Designing a minibinder against a Rhodococcus plasmid activator

The site on the plasmid replication, integration and excision activator of Rhodococcus erythropolis posed a problem of mixed chemistry. Its strands displayed greasy side chains among acidic and basic ones, so a binder had to cover hydrophobic surface without stranding the neighbouring charges. All structures and binding effects described here were inferred by computation, and none was observed.

Target sequence: MALKAAGNVIPDSSAYEYRAVQVEPKMVRKDPEDPNSEQFQKQKDGTPVWSIDCIRVDRASGNKAIVTVTVPDVMEPDVAGPVEFSEMIAGFWVSRSGSGMWFSASAVASL

The starting binder, 73 residues long: DIKTYTVTKSLYLLGEDKPIDTVTEKVVYYPDKNDYPEVSETIAKLMKGKKIYSKIFEMDGVEYKYTVRVEKN

Predicted structure:
């Protein structure tokens, strides 16, 4: 993966293929401090955000991994199977209970 | 009162017991604090019930099973 100066990484798109398994709204609460507040779909600059569960296939090895990619789109992406992501960014999170990576992209399209 | 959920996403070759990949994440919910979980609809439904989600699909002539399981800790 190539590294981005702000601590995020830009995955090498030539190394991997992605297959979308499931697309769903990314849900958040209206008041993050009130667990009883109404949930709604996350927005990015007024655009709904979607959560896409994918299988990432390493082109060289064939190894498969689960990757969830969030994407803003005015409508639910109509994708299943092979997809291409635009401007994918990956980051790292750490907590007391573990660590992992998050992934986002500016767009998704069927191949 | 803190509520913690473990979300486990797994990929299997169909019919195999050992997963090809497993991703585990924790969702922590603090009713009396400002910590607010962001989760997908599938995970939210599983947090309300005791069901596992699964989907069978094919890649290059090979069948796989994808599962999502939520456990309250």
């Amino acid at each position: 993966m190539a590294l981005k100066a702000a601590g995020n990484v830009i995955p090498d798109s030539s190394a991997y293929e992605y297959r979308a398994v499931q697309v769903e709204p990314k849900m958040v609460r209206k008041d993050p401090e009130d667990p009883n507040s109404e949930q709604f779909q996350k927005q990015k600059d007024g655009t709904p955000v979607w959560s896409i569960d994918c299988i990432r296939v390493d082109r060289a090895s064939g190894n498969k991994a689960i990757v969830t990619v969030t994407v803003p789109d005015v409508m639910e992406p109509d994708v299943a199977g092979p997809v291409e992501f635009s401007e994918m960014i990956a980051g790292f999170w750490v907590s007391r209970s573990g660590s992992g990576m998050w992934f986002s992209a500016s767009a998704v399209a069927s191949l | 009162d803190i509520k913690t959920y473990t979300v486990t996403k797994s990929l299997y070759l169909l019919g195999e017991d050992k997963p090809i990949d497993t991703v585990t994440e924790k969702v922590v919910y603090y009713p009396d604090k400002n910590d607010y979980p962001e989760v997908s609809e599938t995970i939210a439904k599983l947090m309300k019930g005791k069901k596992i989600y699964s989907k069978i699909f094919e890649m290059d002539g090979v069948e796989y099973k994808y599962t999502v399981r939520v456990e309250k800790n």

Every edit was made in the binder. Each variant was built on, and compared with, the best design up to that point, called the parent sequence.

1. Y29L changed a loop residue with no lasting target contact, and M59Y replaced a strand methionine lying against target R19, I55 and K64. The variant was inferior by the score. L29 reached target P32, while Y59 traded target I55 for V57, and binder K9 left target I66. The rigid ring may have fitted less well than a flexible methionine.

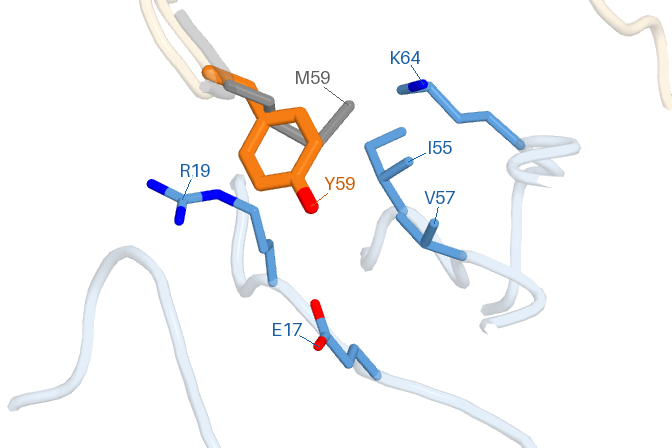
M59Y near target R19, I55, V57 and K64, with the old side chain gray, the new one orange and target residues blue. These views use one predicted model apiece and draw its polar contacts as dashes; some don't hold up in repeat predictions, and the text doesn't count them.

2. Y30F and N34P altered loop residues that grazed target R96 and P32, respectively. The predicted effect was neutral, and the parent sequence stayed. F30 settled against target R96, and binder Y36 gained a hydrogen bond to target R29, but binder K26 left target S97. These peripheral changes may have cancelled out.

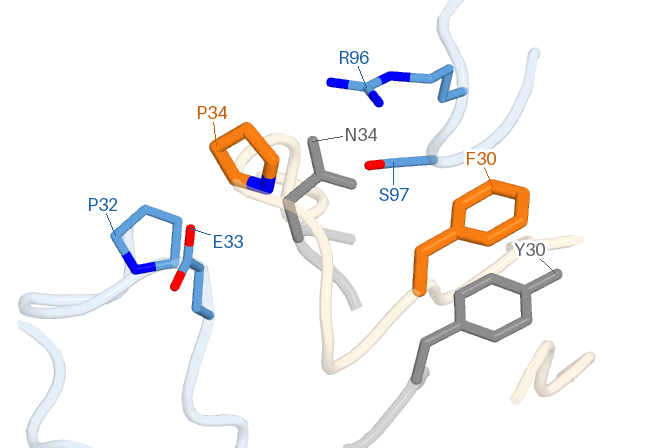
Y30F and N34P with target P32, E33, R96 and S97.

3. S40H enlarged a loop serine that brushed target E24, P25 and S51, while E58Q neutralized a strand residue away from the interface. By the score, the variant was inferior. H40 rested on target E24, but binder E41 lost target M27, suggesting that the larger ring disturbed its neighbour.

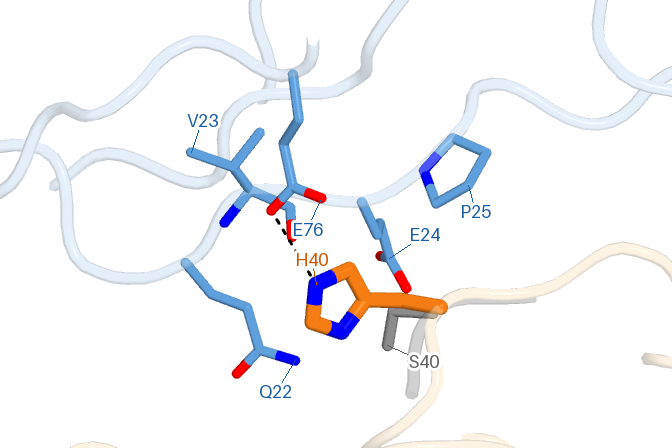
S40H with target Q22, E24 and P25, the old binder overlaid on the new pose.

4. D21M, E38Y and Y64D came together. Binder D21 had lain against target A65 and hydrogen-bonded to the I66 backbone, E38 had touched target V28 and paired with K42, and Y64 had covered target K64. The predicted effect was strongly negative, and the binder could not be placed reliably. Losing two polar links and an aromatic contact at once was plausibly too much.

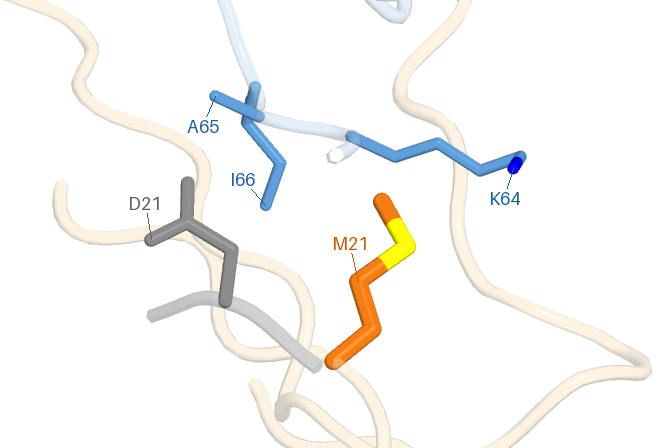
D21M with target K64, A65 and I66, the variant overlaid on the earlier pose.

5. V23A shortened a strand residue that skimmed target I66, and K33R exchanged bases at a loop position clear of the target. The variant was level by the score and was not kept. Contacts were unchanged, suggesting that neither side chain contributed much.

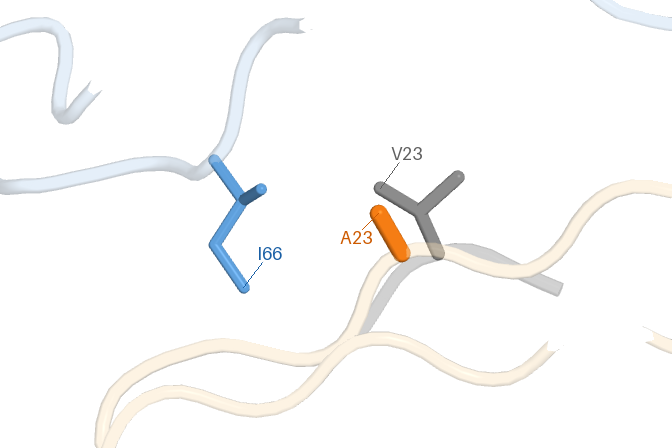
V23A beside target I66.

6. Y29M, at a position without contacts, accompanied T42H and Y66I. Binder T42 had hydrogen-bonded to target Q22 and E24, while Y66 had lain over target D53 and I66 and hydrogen-bonded to the aspartate. The result was far inferior by the score, with no dependable binding geometry. Histidine may have been too bulky for the threonine's polar niche, or isoleucine poorly shaped for position 66.

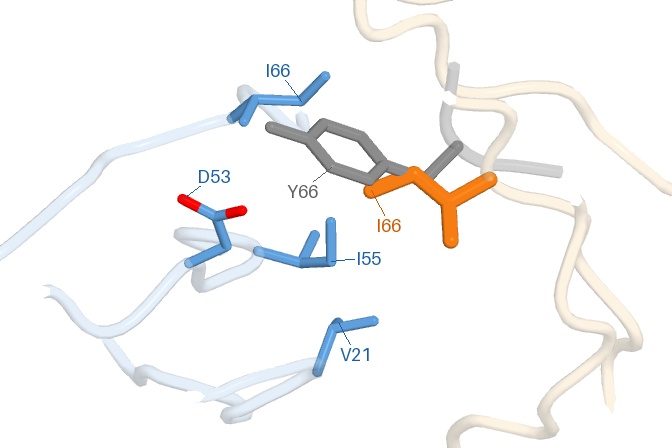
Y66I with target V21, D53, I55 and I66.

7. L11E replaced a leucine nestled against target I55 and I66, and Y66L replaced the tyrosine over target D53 and I66. The predicted effect was strongly negative, leaving the binder's placement uncertain. A carboxylate facing two isoleucines, with the target's own D53 nearby, was the likelier liability, although it was not tested alone.

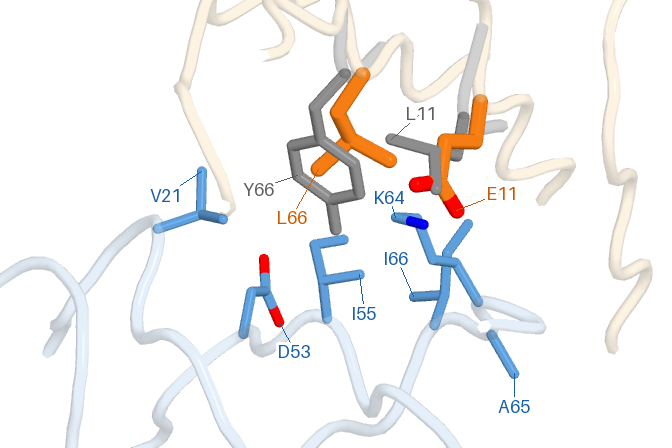
L11E and Y66L with target V21, D53, I55 and I66, the variant overlaid on the earlier pose.

8. E25Y changed a strand glutamate that grazed target W93, while Y29Q and P31F changed loop residues without persistent contacts. This variant was superior by the score and became the parent sequence. In a shifted pose, Y25 lay against target W93, Q29 met P35, and F31 reached V28, R29 and Q39. Binder S40 gained a hydrogen bond to target E24, while binder E38 lost its salt bridge to target K42. An aromatic partner probably suited the tryptophan better than an acid, but the three edits shared the credit.

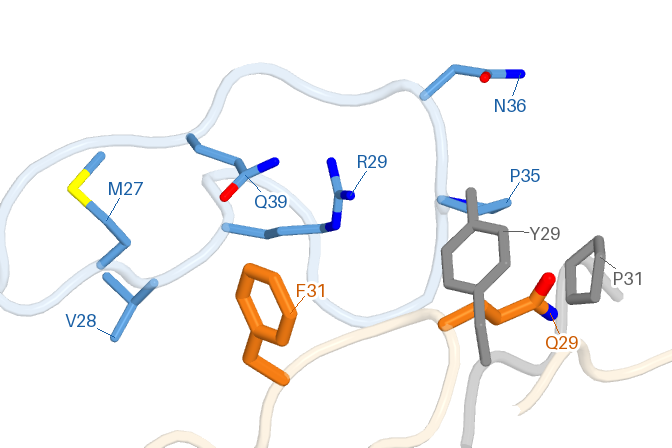
Y29Q and P31F with target V28, R29, P35 and Q39.

9. E38M and E41A removed two acids. Binder E38 now paired with target K26, hydrogen-bonded to S51 and touched T68. Binder E41 lay along target P25 and M27, with a backbone hydrogen bond to P25, despite sitting near the like-charged E24. The predicted effect was negative. The binder moved, M38 met target M27 and Q39, and A41 lost contact. Binder V39's backbone bond to target M27 and Y25's contact with target W93 also disappeared. Any relief of repulsion was apparently outweighed.

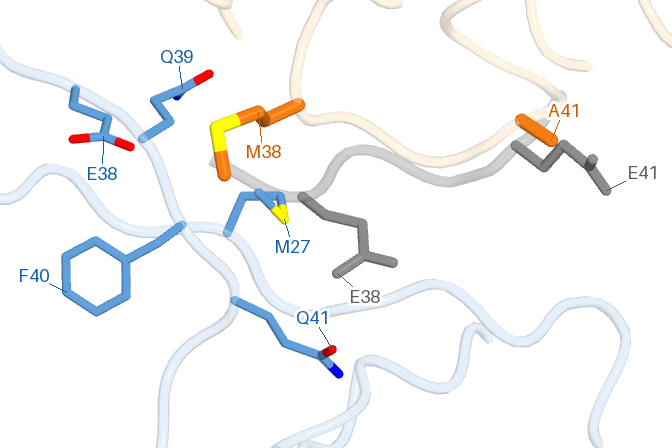
E38M and E41A with target M27 and Q39, the old binder overlaid on the new pose.

10. D21L replaced the aspartate bonded to the target I66 backbone, and T42Q lengthened the helix residue bonded to target Q22 and E24. The variant proved inferior by the score. As the pose shifted, L21 touched target K64, A65 and I66, while Q42 kept a hydrogen bond only to Q22. Binder S40 also lost its bond to target E24. Added nonpolar contact seemingly could not replace well-placed hydrogen bonds.

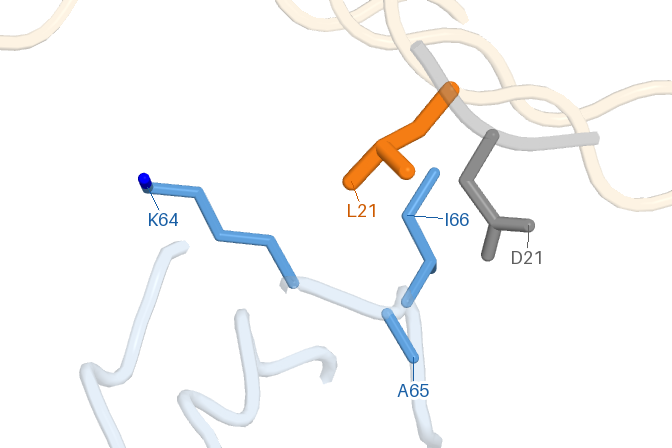
D21L with target K64, A65 and I66.

11. Y25N, V39S and E41D altered the binder's partner for target W93 and the two residues whose backbones bonded to target M27 and P25. The predicted effect was negative. In the altered pose, N25 made no lasting contact, and S39 and D41 merely brushed the target. Both backbone bonds were gone, perhaps because the smaller, polar side chains supported that segment poorly.

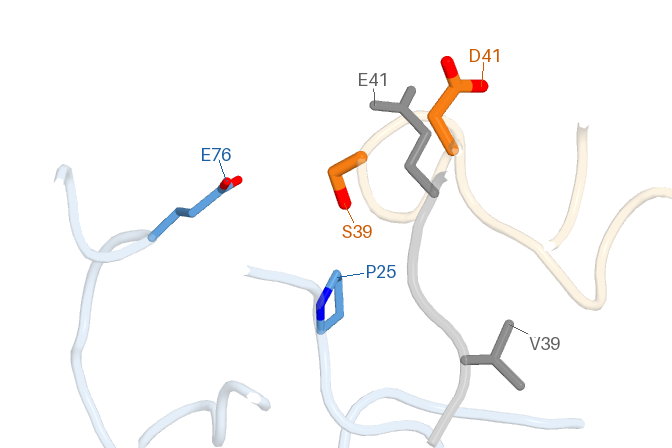
E41D and V39S with target P25 and E76, the old binder overlaid on the new pose.

12. D32E lengthened a loop acid that was off the interface, and E38D shortened the one reaching target K26, S51 and T68. By the score this was inferior. E32 only grazed target E33. With the binder displaced, D38 formed a salt bridge with target K42 instead of K26, and binder E41 lost its packing with target P25. Reach, as well as charge, may have mattered at position 38.

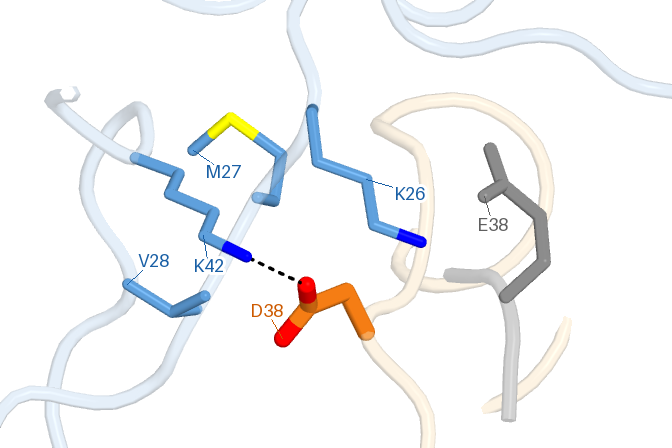
E38D with target K26, V28 and K42.

13. F31A removed the ring lying against target V28, R29 and Q39, and N34S trimmed a residue that skimmed target K42. The predicted effect was neutral, so the parent sequence stood. Both new residues were largely disengaged, but in a shifted pose binder Y36 met target R29 and P32, and binder Y30 met target R96. Neighbouring aromatics apparently could substitute for F31.

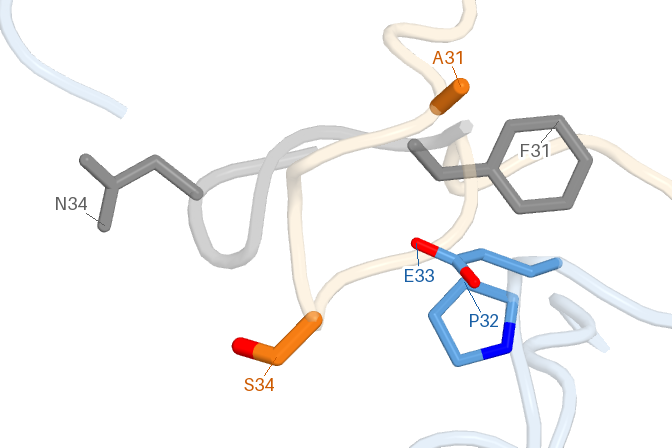
F31A and N34S with target P32 and E33, the old binder overlaid on the new pose.

14. Y53F and Y66L replaced two strand tyrosines. Binder Y53 had touched and hydrogen-bonded to target Q22, while Y66 had covered target V21, D53 and I66 and hydrogen-bonded to D53. The variant was superior by the score and became the parent sequence. F53 and L66 kept the packing and gave up both hydrogen bonds. Those bonds may not have repaid the cost of stripping water from the hydroxyls. Leucine's acceptability here also pointed toward L11E as the problem in variant 7.

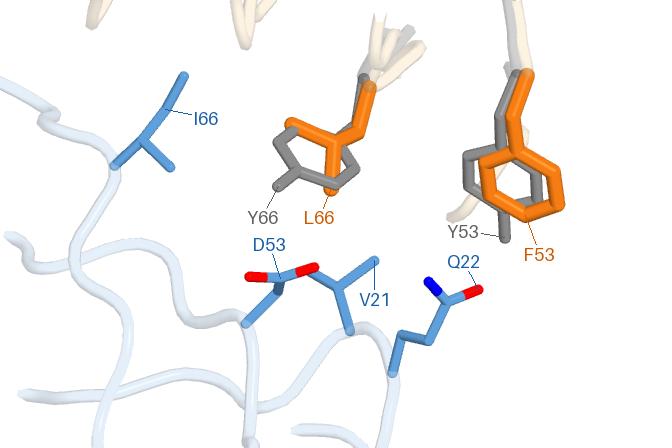
Y66L and Y53F with target V21, Q22, D53 and I66.

15. Y36F changed a loop tyrosine now against target W93 and W102, E41Y replaced the acid along target P25 and M27, and L66Y restored the tyrosine over target V21, D53 and I66. The predicted effect was negative. F36 left both tryptophans, Y41 kept the glutamate's contacts, and Y66 regained its bond to target D53. Recovering that bond did not suffice, but no single edit could be blamed.

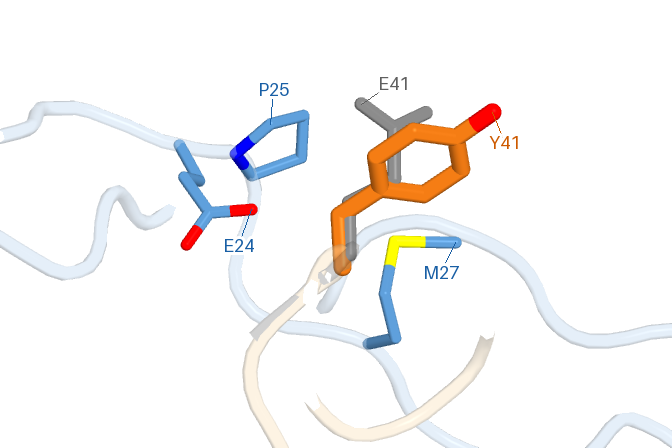
E41Y with target E24, P25 and M27.

16. N34D, at a position without contacts, accompanied Y36F and P37Y. Binder Y36 had touched target W93 and W102, and P37 had touched W93. The variant tied by the score and was not retained. F36 moved to target V28, Y37 only brushed the target, and binder E38 turned from target K26 toward V28 and K42. The loop seemed to have an alternative, comparable arrangement.

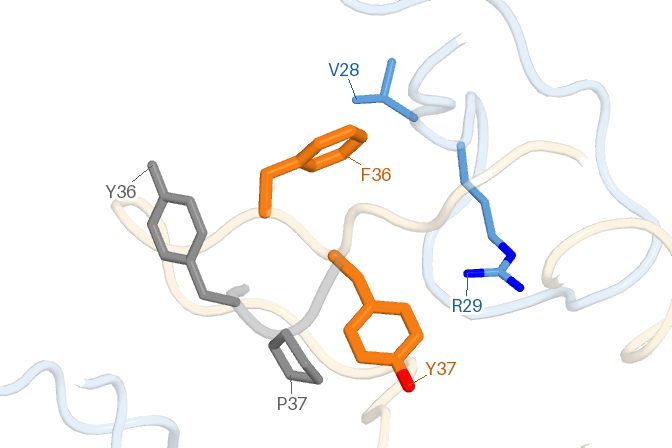
Y36F and P37Y with target V28 and R29, the old binder overlaid on the new pose.

17. E41Y again replaced the acid beside target P25 and M27, this time with M59L at the methionine against target R19, I55 and K64. The predicted effect was strongly negative. The pose shifted, Y41 kept its backbone bond to target P25, and binder Y36 and P37 left the target tryptophans. L59 lost target I55, as Y59 had, suggesting that methionine's unbranched reach mattered, though E41Y may also have contributed.

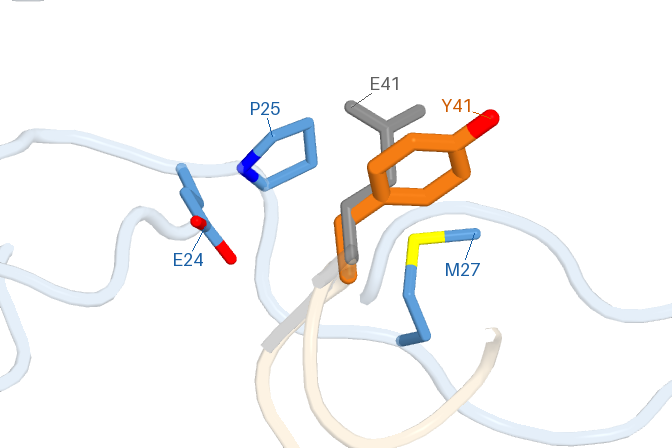
E41Y with target E24, P25 and M27.

18. K9I, F31V and K33R were combined. Binder K9 had formed a salt bridge with target D53, hydrogen-bonded to T68 and lain against I66. The F31 backbone had bonded to target P32, which binder K33 grazed. The variant was far inferior by the score, and no trustworthy complex emerged. Since K33R and a smaller residue at 31 had been tolerated earlier, the likeliest cause was leaving target D53 without its lysine.

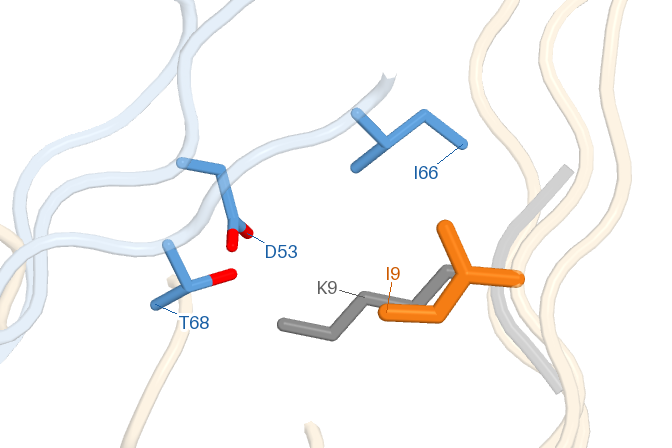
K9I with target D53, I66 and T68, the variant overlaid on the earlier pose.

The best design was variant 14, carrying E25Y, Y29Q, P31F, Y53F and Y66L. It was far superior to the start by the score, and its interface was predicted with confidence.

Final sequence: DIKTYTVTKSLYLLGEDKPIDTVTYKVVQYFDKNDYPEVSETIAKLMKGKKIFSKIFEMDGVEYKLTVRVEKN

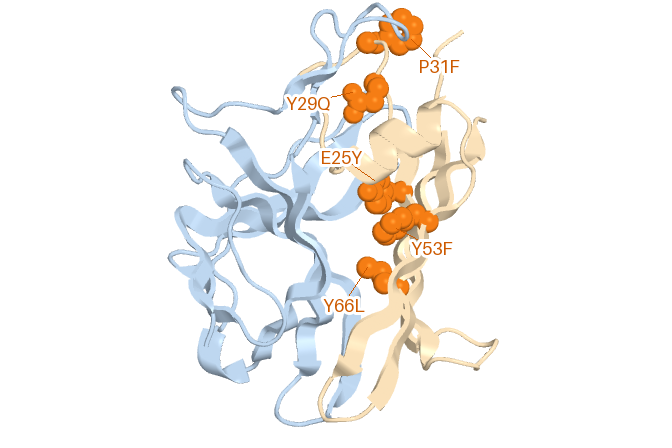
The final complex, with the target pale blue, the binder pale orange and side chains that differ from the start as orange spheres.

The predictions favored a nonpolar cover for target V21, I55 and I66, supplied by binder L11, F57, M59 and L66, with F53 against target Q22. Beside this, they favored a lysine at binder position 9 for target D53, and short hydrogen-bonding residues at 21, 40 and 42 for the target's I66 backbone and E24. Along target P25 to M27, the preferred arrangement kept the backbone bonds of binder V39 and E41 and a full-length glutamate at 38. An aromatic at binder position 25 appeared to suit target W93, while the loop from 30 to 37 was more forgiving. The predictions argued against putting charge into the hydrophobic patch, removing the lysine, enlarging residues 40 and 42, or replacing M59 or E41, though each of these inferences rested on edits made in combination.